Substitutions in an antibody Fv modelled against a bacterial hemerythrin-like protein

The target was a bacterial hemerythrin-like domain-containing protein, with the sequence: MADFDTLYEQNHRIGEMANVLSFLIKDRQMCDADITCKLFFQYVNAVNEHLDLEERTLYKPLLTHSATRKLAENFLGGSAEIKRVFKQYVRHWCKNNELHIKDHQEFLDDTNKMFELIWNRIVDESEKLYPAVKKAEARAA

The starting Fv, with its heavy chain (HC) and light chain (LC) each numbered sequentially, was: VH: QVQLQESGPELVKPGASVKISCKASGYTFTEYQMSWVKQSNGKSLEWIGIIYPEFGITNYNQKFKGKATLTVDQASSTAYMQLNSLTSEDSAVYYCVRTSGFFLKFDYWGQGTTLTVSS VL: DIVLTQSPSSIYASLGERVTLTCKASQDIKNLVNWFQQKPGKSPKTLIYRADKLADGVPSRFSGGGSGQDYSLTISSLEFEDIGIYYCLQLVEVPYTFGGGTRLEIK

Predicted starting complex, target first:
Amino acid sequence: MADFDTLYEQNHRIGEMANVLSFLIKDRQMCDADITCKLFFQYVNAVNEHLDLEERTLYKPLLTHSATRKLAENFLGGSAEIKRVFKQYVRHWCKNNELHIKDHQEFLDDTNKMFELIWNRIVDESEKLYPAVKKAEARAA
Amino acid sequence: QVQLQESGPELVKPGASVKISCKASGYTFTEYQMSWVKQSNGKSLEWIGIIYPEFGITNYNQKFKGKATLTVDQASSTAYMQLNSLTSEDSAVYYCVRTSGFFLKFDYWGQGTTLTVSS
Amino acid sequence: DIVLTQSPSSIYASLGERVTLTCKASQDIKNLVNWFQQKPGKSPKTLIYRADKLADGVPSRFSGGGSGQDYSLTISSLEFEDIGIYYCLQLVEVPYTFGGGTRLEIK
Repeated sequence: MADFDTLYEQNHRIGEMANVLSFLIKDRQMCDADITCKLFFQYVNAVNEHLDLEERTLYKPLLTHSATRKLAENFLGGSAEIKRVFKQYVRHWCKNNELHIKDHQEFLDDTNKMFELIWNRIVDESEKLYPAVKKAEARAA
Repeated sequence: QVQLQESGPELVKPGASVKISCKASGYTFTEYQMSWVKQSNGKSLEWIGIIYPEFGITNYNQKFKGKATLTVDQASSTAYMQLNSLTSEDSAVYYCVRTSGFFLKFDYWGQGTTLTVSS
Repeated sequence: DIVLTQSPSSIYASLGERVTLTCKASQDIKNLVNWFQQKPGKSPKTLIYRADKLADGVPSRFSGGGSGQDYSLTISSLEFEDIGIYYCLQLVEVPYTFGGGTRLEIK
């Protein structure tokens, strides 16, 4: 049931957007550019859409097997935590779909921590979550 | 199959400009970034810069700012590098390289474009 | 800029021997290392990314390792087609930088 081609493409696009954003935001003036704001909100939306797709399609076979149930619970918990962190981050740095940066260094620090969080998550998905789902789906067939 | 087909060799005089093309096929052009790399004969490789095709966003090695200009034409899936004010030090082989910011890899290289600047 | 120093600059080895090439960075590059092979007259070909991940289609005799500032490429059993120059590349920060290369020759 899982569409790993779509999930892989989403991870790749999320990583590409984070890479581009990370160099744009180093220049304080570029943080005010329309293109930076558009790309930033595309990134946030892409992460949320990715996590939602995973929640709909990946976890059932893992939750029904004792060897993989804890893995699924950990990833589901991580998904919820990432969504909470994103909400707090957006509330702090964004107003009316625009970035409102009072302290550029604080913004860089928070944003880089968020990028690292998502980066580590999508690497863990590729190395741990997706192989486990593939194995579970093969067993059920 | 991913392929990057660069334009042919160039022989030019000092002070001229040249525009090298890199035609991409076998993947969705806007989903990957494109780097350009200079290789001087018998020398190490130098990264010139990178372009994100979807928005035309560029990042240059400071050494090549003013020398190189990177652009894309999304409709033809083609990346371009223009080199200005050519000198003999610009004589080199130039590669386009598909670059993934997620995998952090240069995964497919063009065949190279030899540029010779002779006085 | 991050400097990558490759050693040795040249290796002469026999077929079937184990060969290890090194790449030392001037600072921690967090495993964000690619390795390339360039055969004479050809463009580079990617062998390894993220320090130890084998690129598609690359023979399993190639492997990568290391961490922090110290990275290596190993050929477990040298083949005749392995002649060429090997480069490392860091992708942790711009400008991205290459090592000076290690030339591999077979006796």

All structures and all changes in binding described here came from prediction, not from measurement.

In step 1, HC S100N was disfavored by the calculation relative to the starting design. The serine, in CDR-H3, had hydrogen-bonded to target H12 and E16, whereas the asparagine only grazed them. Nearby, HC F102 exchanged its backbone hydrogen bond to target E16 for one to W119 and reached V123. HC F103 left target H12, and HC Q33 packed against target E16. These new contacts apparently did not make up for those lost, and the starting design remained the baseline.

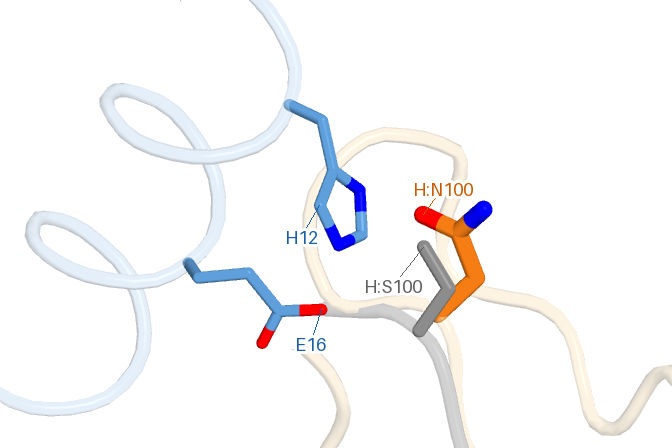
HC S100N beside target H12 and E16, with the old side chain in gray, the new one in orange and target residues in blue. Throughout, dashed lines are the polar contacts of just the one model drawn; a bond that most other predictions lack is treated as absent in the text.

In step 2, HC E31S made the Fv more likely to bind, by the model. The glutamate in CDR-H1 had lain at the fringe of target H12 and E16, and with serine there the backbone formed a hydrogen bond to H12. A smaller, uncharged side chain may have let the loop settle against this acidic stretch of helix. The variant became the baseline.

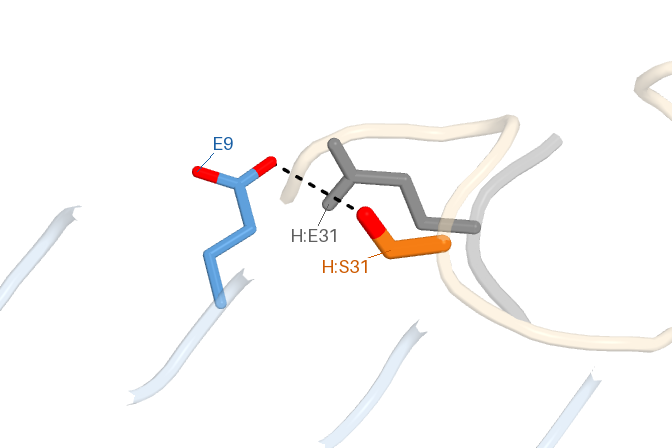
HC E31S shown with target E9.

In step 3, computed binding went down with HC G101V. The valine kept the glycine's backbone hydrogen bond to target E16 and added packing against N19, while HC S100 packed against target H12. The contacts therefore did not explain the decline, although a branched residue may strain a loop shaped around glycine. The glycine was retained.

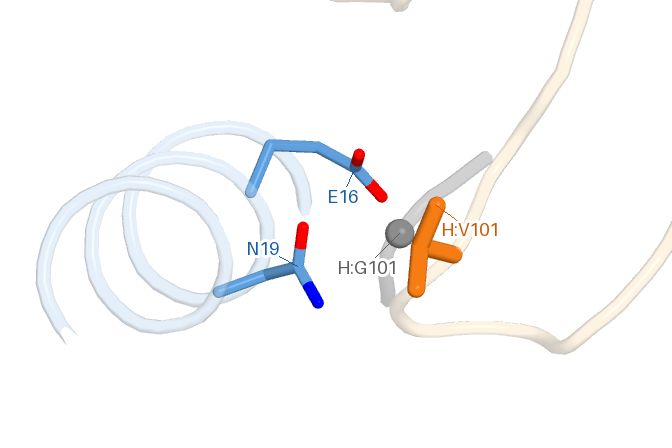
HC G101V shown with target E16 and N19.

Step 4 combined HC F55Y/S100N, and the calculation favored the pair. In CDR-H2, the phenylalanine had packed against target I35, L39 and Q42. The tyrosine kept the hydrophobic contacts with I35 and L39 and hydrogen-bonded to Q42, as suits a ring with a polar tip. HC N100 again gave up the serine's hydrogen bonds, HC F102 and F103 shifted as in step 1, and LC R50 gained packing against target W119. S100N had been disfavored on an earlier baseline, but F55Y was never tried alone, so the gain could not be firmly assigned. Both substitutions were carried forward.

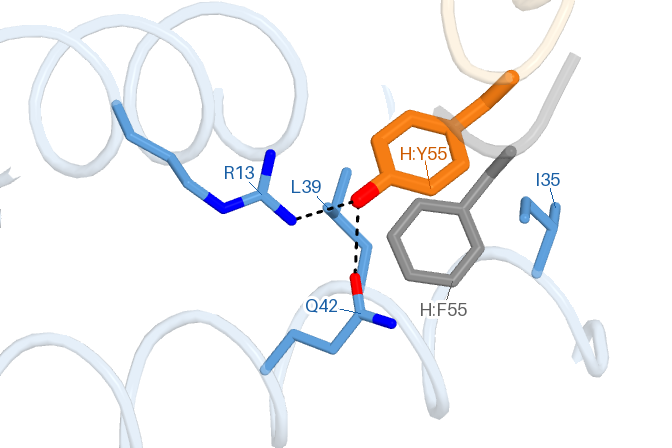
HC F55Y shown with target R13, I35, L39 and Q42.

In step 5, HC Y55L sent computed binding sharply down. The leucine still packed against target I35 and L39 and also touched K38, but the hydrogen bond to Q42 was gone. Hydrophobic character alone seemed insufficient here, suggesting a need for the ring, its hydroxyl or both. The baseline kept its tyrosine.

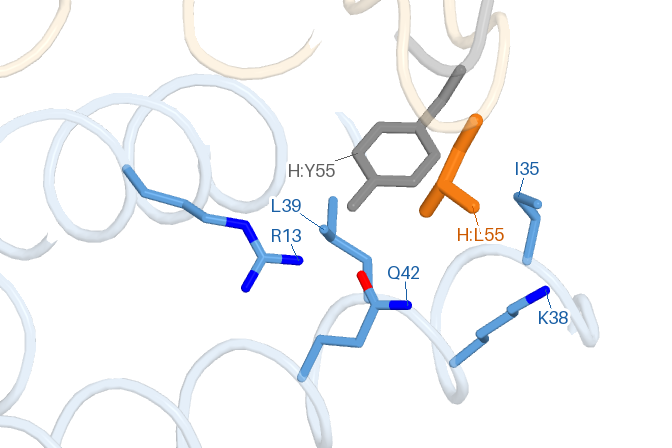
HC Y55L shown with target R13, I35, K38, L39 and Q42.

In step 6, the calculation strongly disfavored LC Y96L. This CDR-L3 tyrosine had made only marginal contact with target N19, and the leucine made no lasting contact with the target. Target F23 gained packing from LC V94 but lost it from HC I57, and HC F102 lost its backbone hydrogen bond to target W119. The tyrosine, which typically lies where the two chains meet, may have supported the neighboring loops. The substitution was discarded.

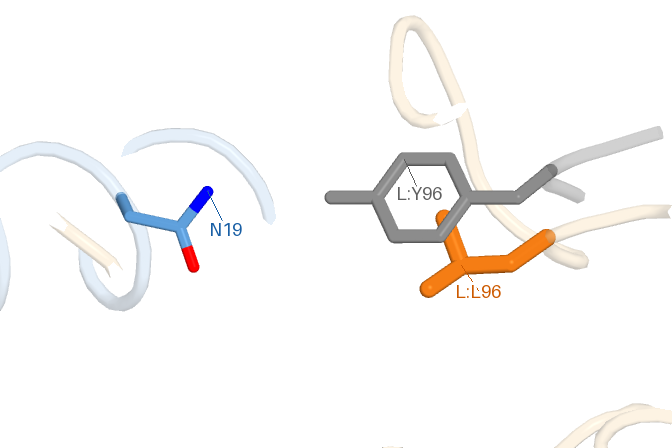
LC Y96L shown with target N19.

In step 7, HC L104N left the Fv much less likely to bind, by the model. The leucine in CDR-H3 had only brushed target N19 and W119, and the asparagine had no persistent target contact. Larger losses appeared elsewhere: HC F102 lost its hydrogen bond to target W119 and its packing against V123, and LC R50 lost a salt bridge with target E127. A short polar side chain may have been unable to brace the loop. The baseline was unchanged.

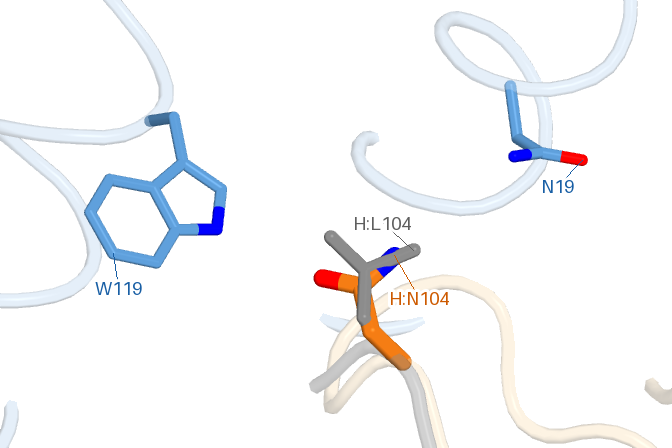
HC L104N shown with target N19 and W119.

Step 8 introduced HC S31L/I57S, which the calculation disfavored by a wide margin. The model could not place this variant reliably on the target, so no new contacts could be read. In the baseline, HC S31 had made a backbone hydrogen bond to target H12, and HC I57 had covered target V20, F23, L24 and I35. Serine would be expected to fill that hydrophobic patch poorly, and leucine might crowd position 31, but the effects were not separated. Neither was kept.

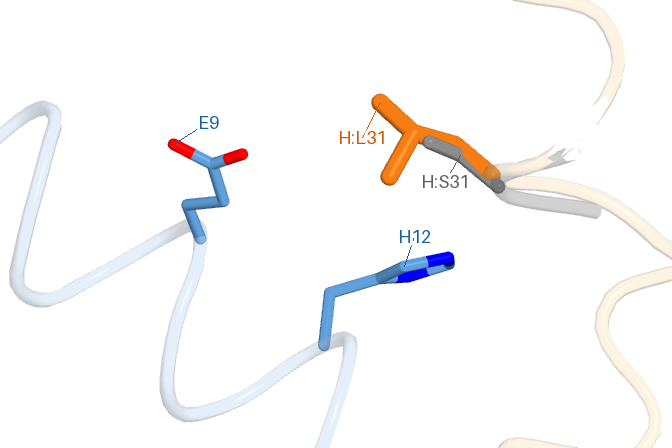
HC S31L laid onto the earlier design's pose, with target E9 and H12.

In step 9, computed binding fell steeply with LC R50W. The arginine in CDR-L2 had both packed against target W119 and formed a salt bridge with E127. Tryptophan packed against W119 and V123 but could not supply the charge. HC N100 gained a hydrogen bond to target H12, while HC F102 lost its contacts with target G15 and W119. The bulky ring probably disturbed F102 as well as removing the ion pair, and the arginine stayed.

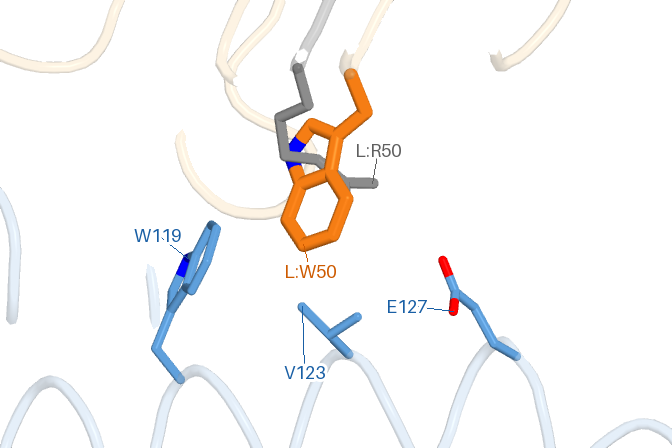
LC R50W shown with target W119, V123 and E127.

In step 10, HC L104R with LC V92Y/E93D raised computed binding. LC D93, in CDR-L3, formed a salt bridge with target K26, where the longer glutamate had held no stable contact. HC R104 only skimmed target N19, and LC position 92 had no sustained target contact before or after. Packing against target F23 passed from HC I57 to LC V94. The salt bridge was a plausible contributor, but no substitution was isolated. The acceptance of arginine in this combination suggested that position 104 need not be hydrophobic. All three entered the baseline.

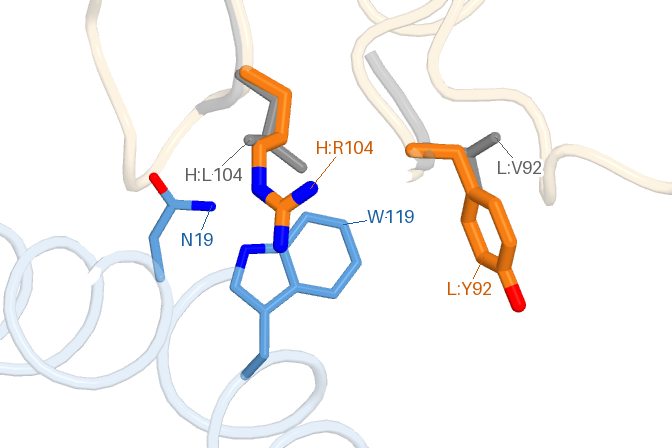
HC L104R and LC V92Y shown with target N19 and W119.

In step 11, the Fv carrying HC Y32F/Q33K/E54L was far less likely to bind, by the model. HC F32 packed against target H12 as the tyrosine had. HC Q33 had hydrogen-bonded to target E16 and N19; the lysine formed a salt bridge with E16, kept the bond to N19 and packed against N19 and V20. HC L54, however, lost the glutamate's salt bridge with target R13 and found nothing in its place. That loss, or the cost of burying a lysine, could have outweighed the new contacts, though the cause was not resolved. The set was dropped.

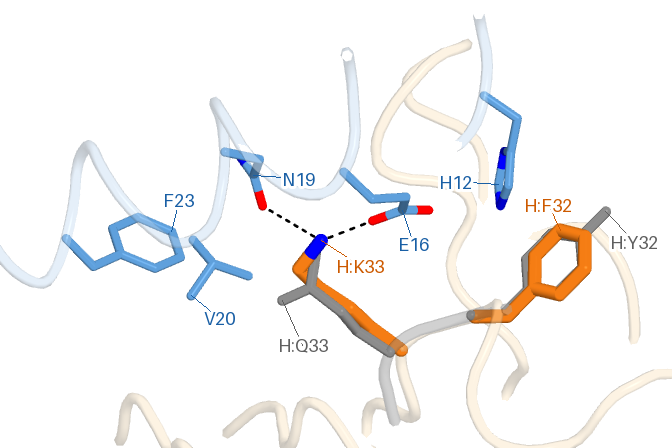
HC Q33K and Y32F shown with target H12, E16, N19, V20 and F23.

Step 12 paired HC Q33R with LC D93E, and computed binding went down markedly. No dependable pose emerged. The substitutions replaced the glutamine that had bonded to target E16 and N19 and the aspartate that had paired with target K26. Arginine may have been too large for the site, and glutamate at LC 93 had not engaged K26 earlier, but neither could be singled out. The baseline stood.

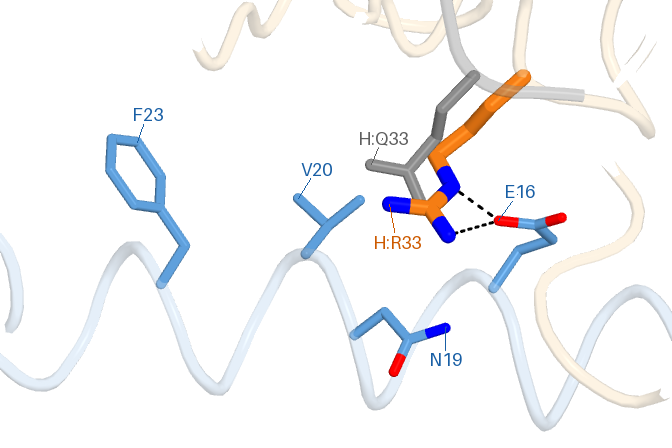
HC Q33R shown with target E16, N19, V20 and F23.

In step 13, HC I57V left computed binding essentially unchanged. The valine still packed against target V20 and L24 but no longer reached I35. That contact appeared dispensable while a branched hydrophobic residue covered the rest of the patch. The baseline kept its isoleucine.

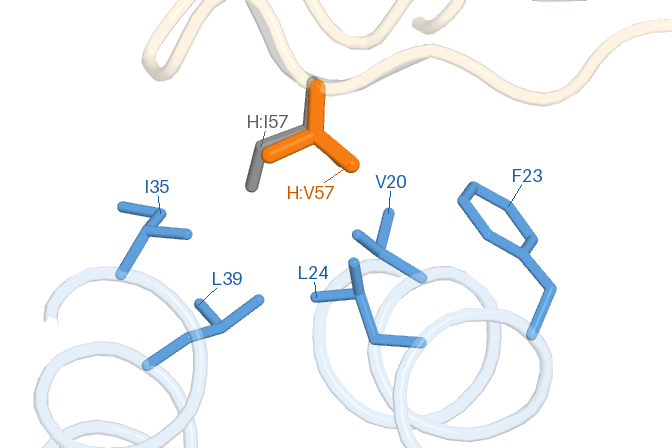
HC I57V shown with target V20, F23, L24, I35 and L39.

In step 14, HC Y55L/R104Y with LC L32G was heavily disfavored by the calculation. HC L55 again touched target I35, K38 and L39 without bonding to Q42. HC Y104 lost the arginine's faint contact with target N19, and glycine at LC 32, in CDR-L1, removed the leucine's packing against target W119. Elsewhere, HC Q33 gained packing against target V20 and HC N100 a hydrogen bond to H12, while HC F102 left target N11. Y55L alone had been very unfavorable in step 5, so the cost of the other two remained unknown. None was adopted.

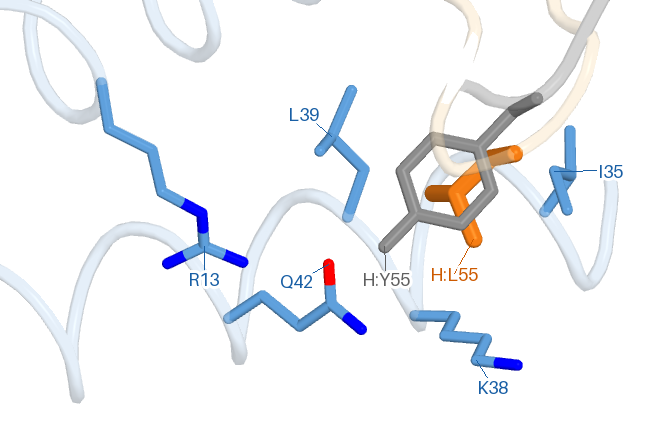
HC Y55L shown with target R13, I35, K38, L39 and Q42.

The best design was that of step 10, carrying HC E31S/F55Y/S100N/L104R and LC V92Y/E93D. It was far more likely to bind than the starting Fv, by the model, and its interface was predicted with confidence. Its sequence was: VH: QVQLQESGPELVKPGASVKISCKASGYTFTSYQMSWVKQSNGKSLEWIGIIYPEYGITNYNQKFKGKATLTVDQASSTAYMQLNSLTSEDSAVYYCVRTNGFFRKFDYWGQGTTLTVSS VL: DIVLTQSPSSIYASLGERVTLTCKASQDIKNLVNWFQQKPGKSPKTLIYRADKLADGVPSRFSGGGSGQDYSLTISSLEFEDIGIYYCLQLYDVPYTFGGGTRLEIK

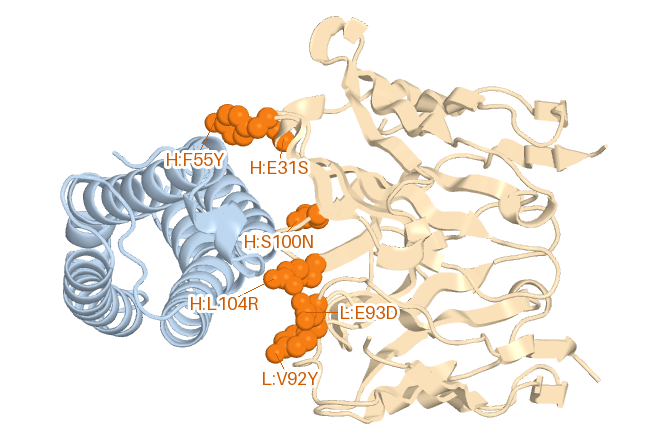
The final complex, with the target in pale blue, the Fv in pale orange and the side chains that differ from the start as orange spheres.

Overall, the predictions favored hydrophobic cover of the target's helical face, edged by matched polar groups. Target I35, L39 and Q42 preferred tyrosine to leucine at HC 55, and target V20 and L24 accepted isoleucine or valine at HC 57. HC F102 lay across target N11, H12, G15, W119, I122 and V123, with LC L32 and R50 also against W119. Along the stretch from target H12 to N19, the model preferred serine at HC 31 and glycine at HC 101, while HC Q33 supplied hydrogen bonds. The best design paired LC R50 with target E127, HC E54 with target R13 and LC D93 with target K26, although only the first of these positions was tested alone.

The predictions argued against trading LC R50 for a bulky aromatic, enlarging HC G101, or placing leucine at LC 96 or asparagine at HC 104, positions that mattered despite little direct contact. Basic residues at HC 33, serine at HC 57 and glycine at LC 32 appeared only in disfavored combinations, so they warranted caution without being individually ruled out.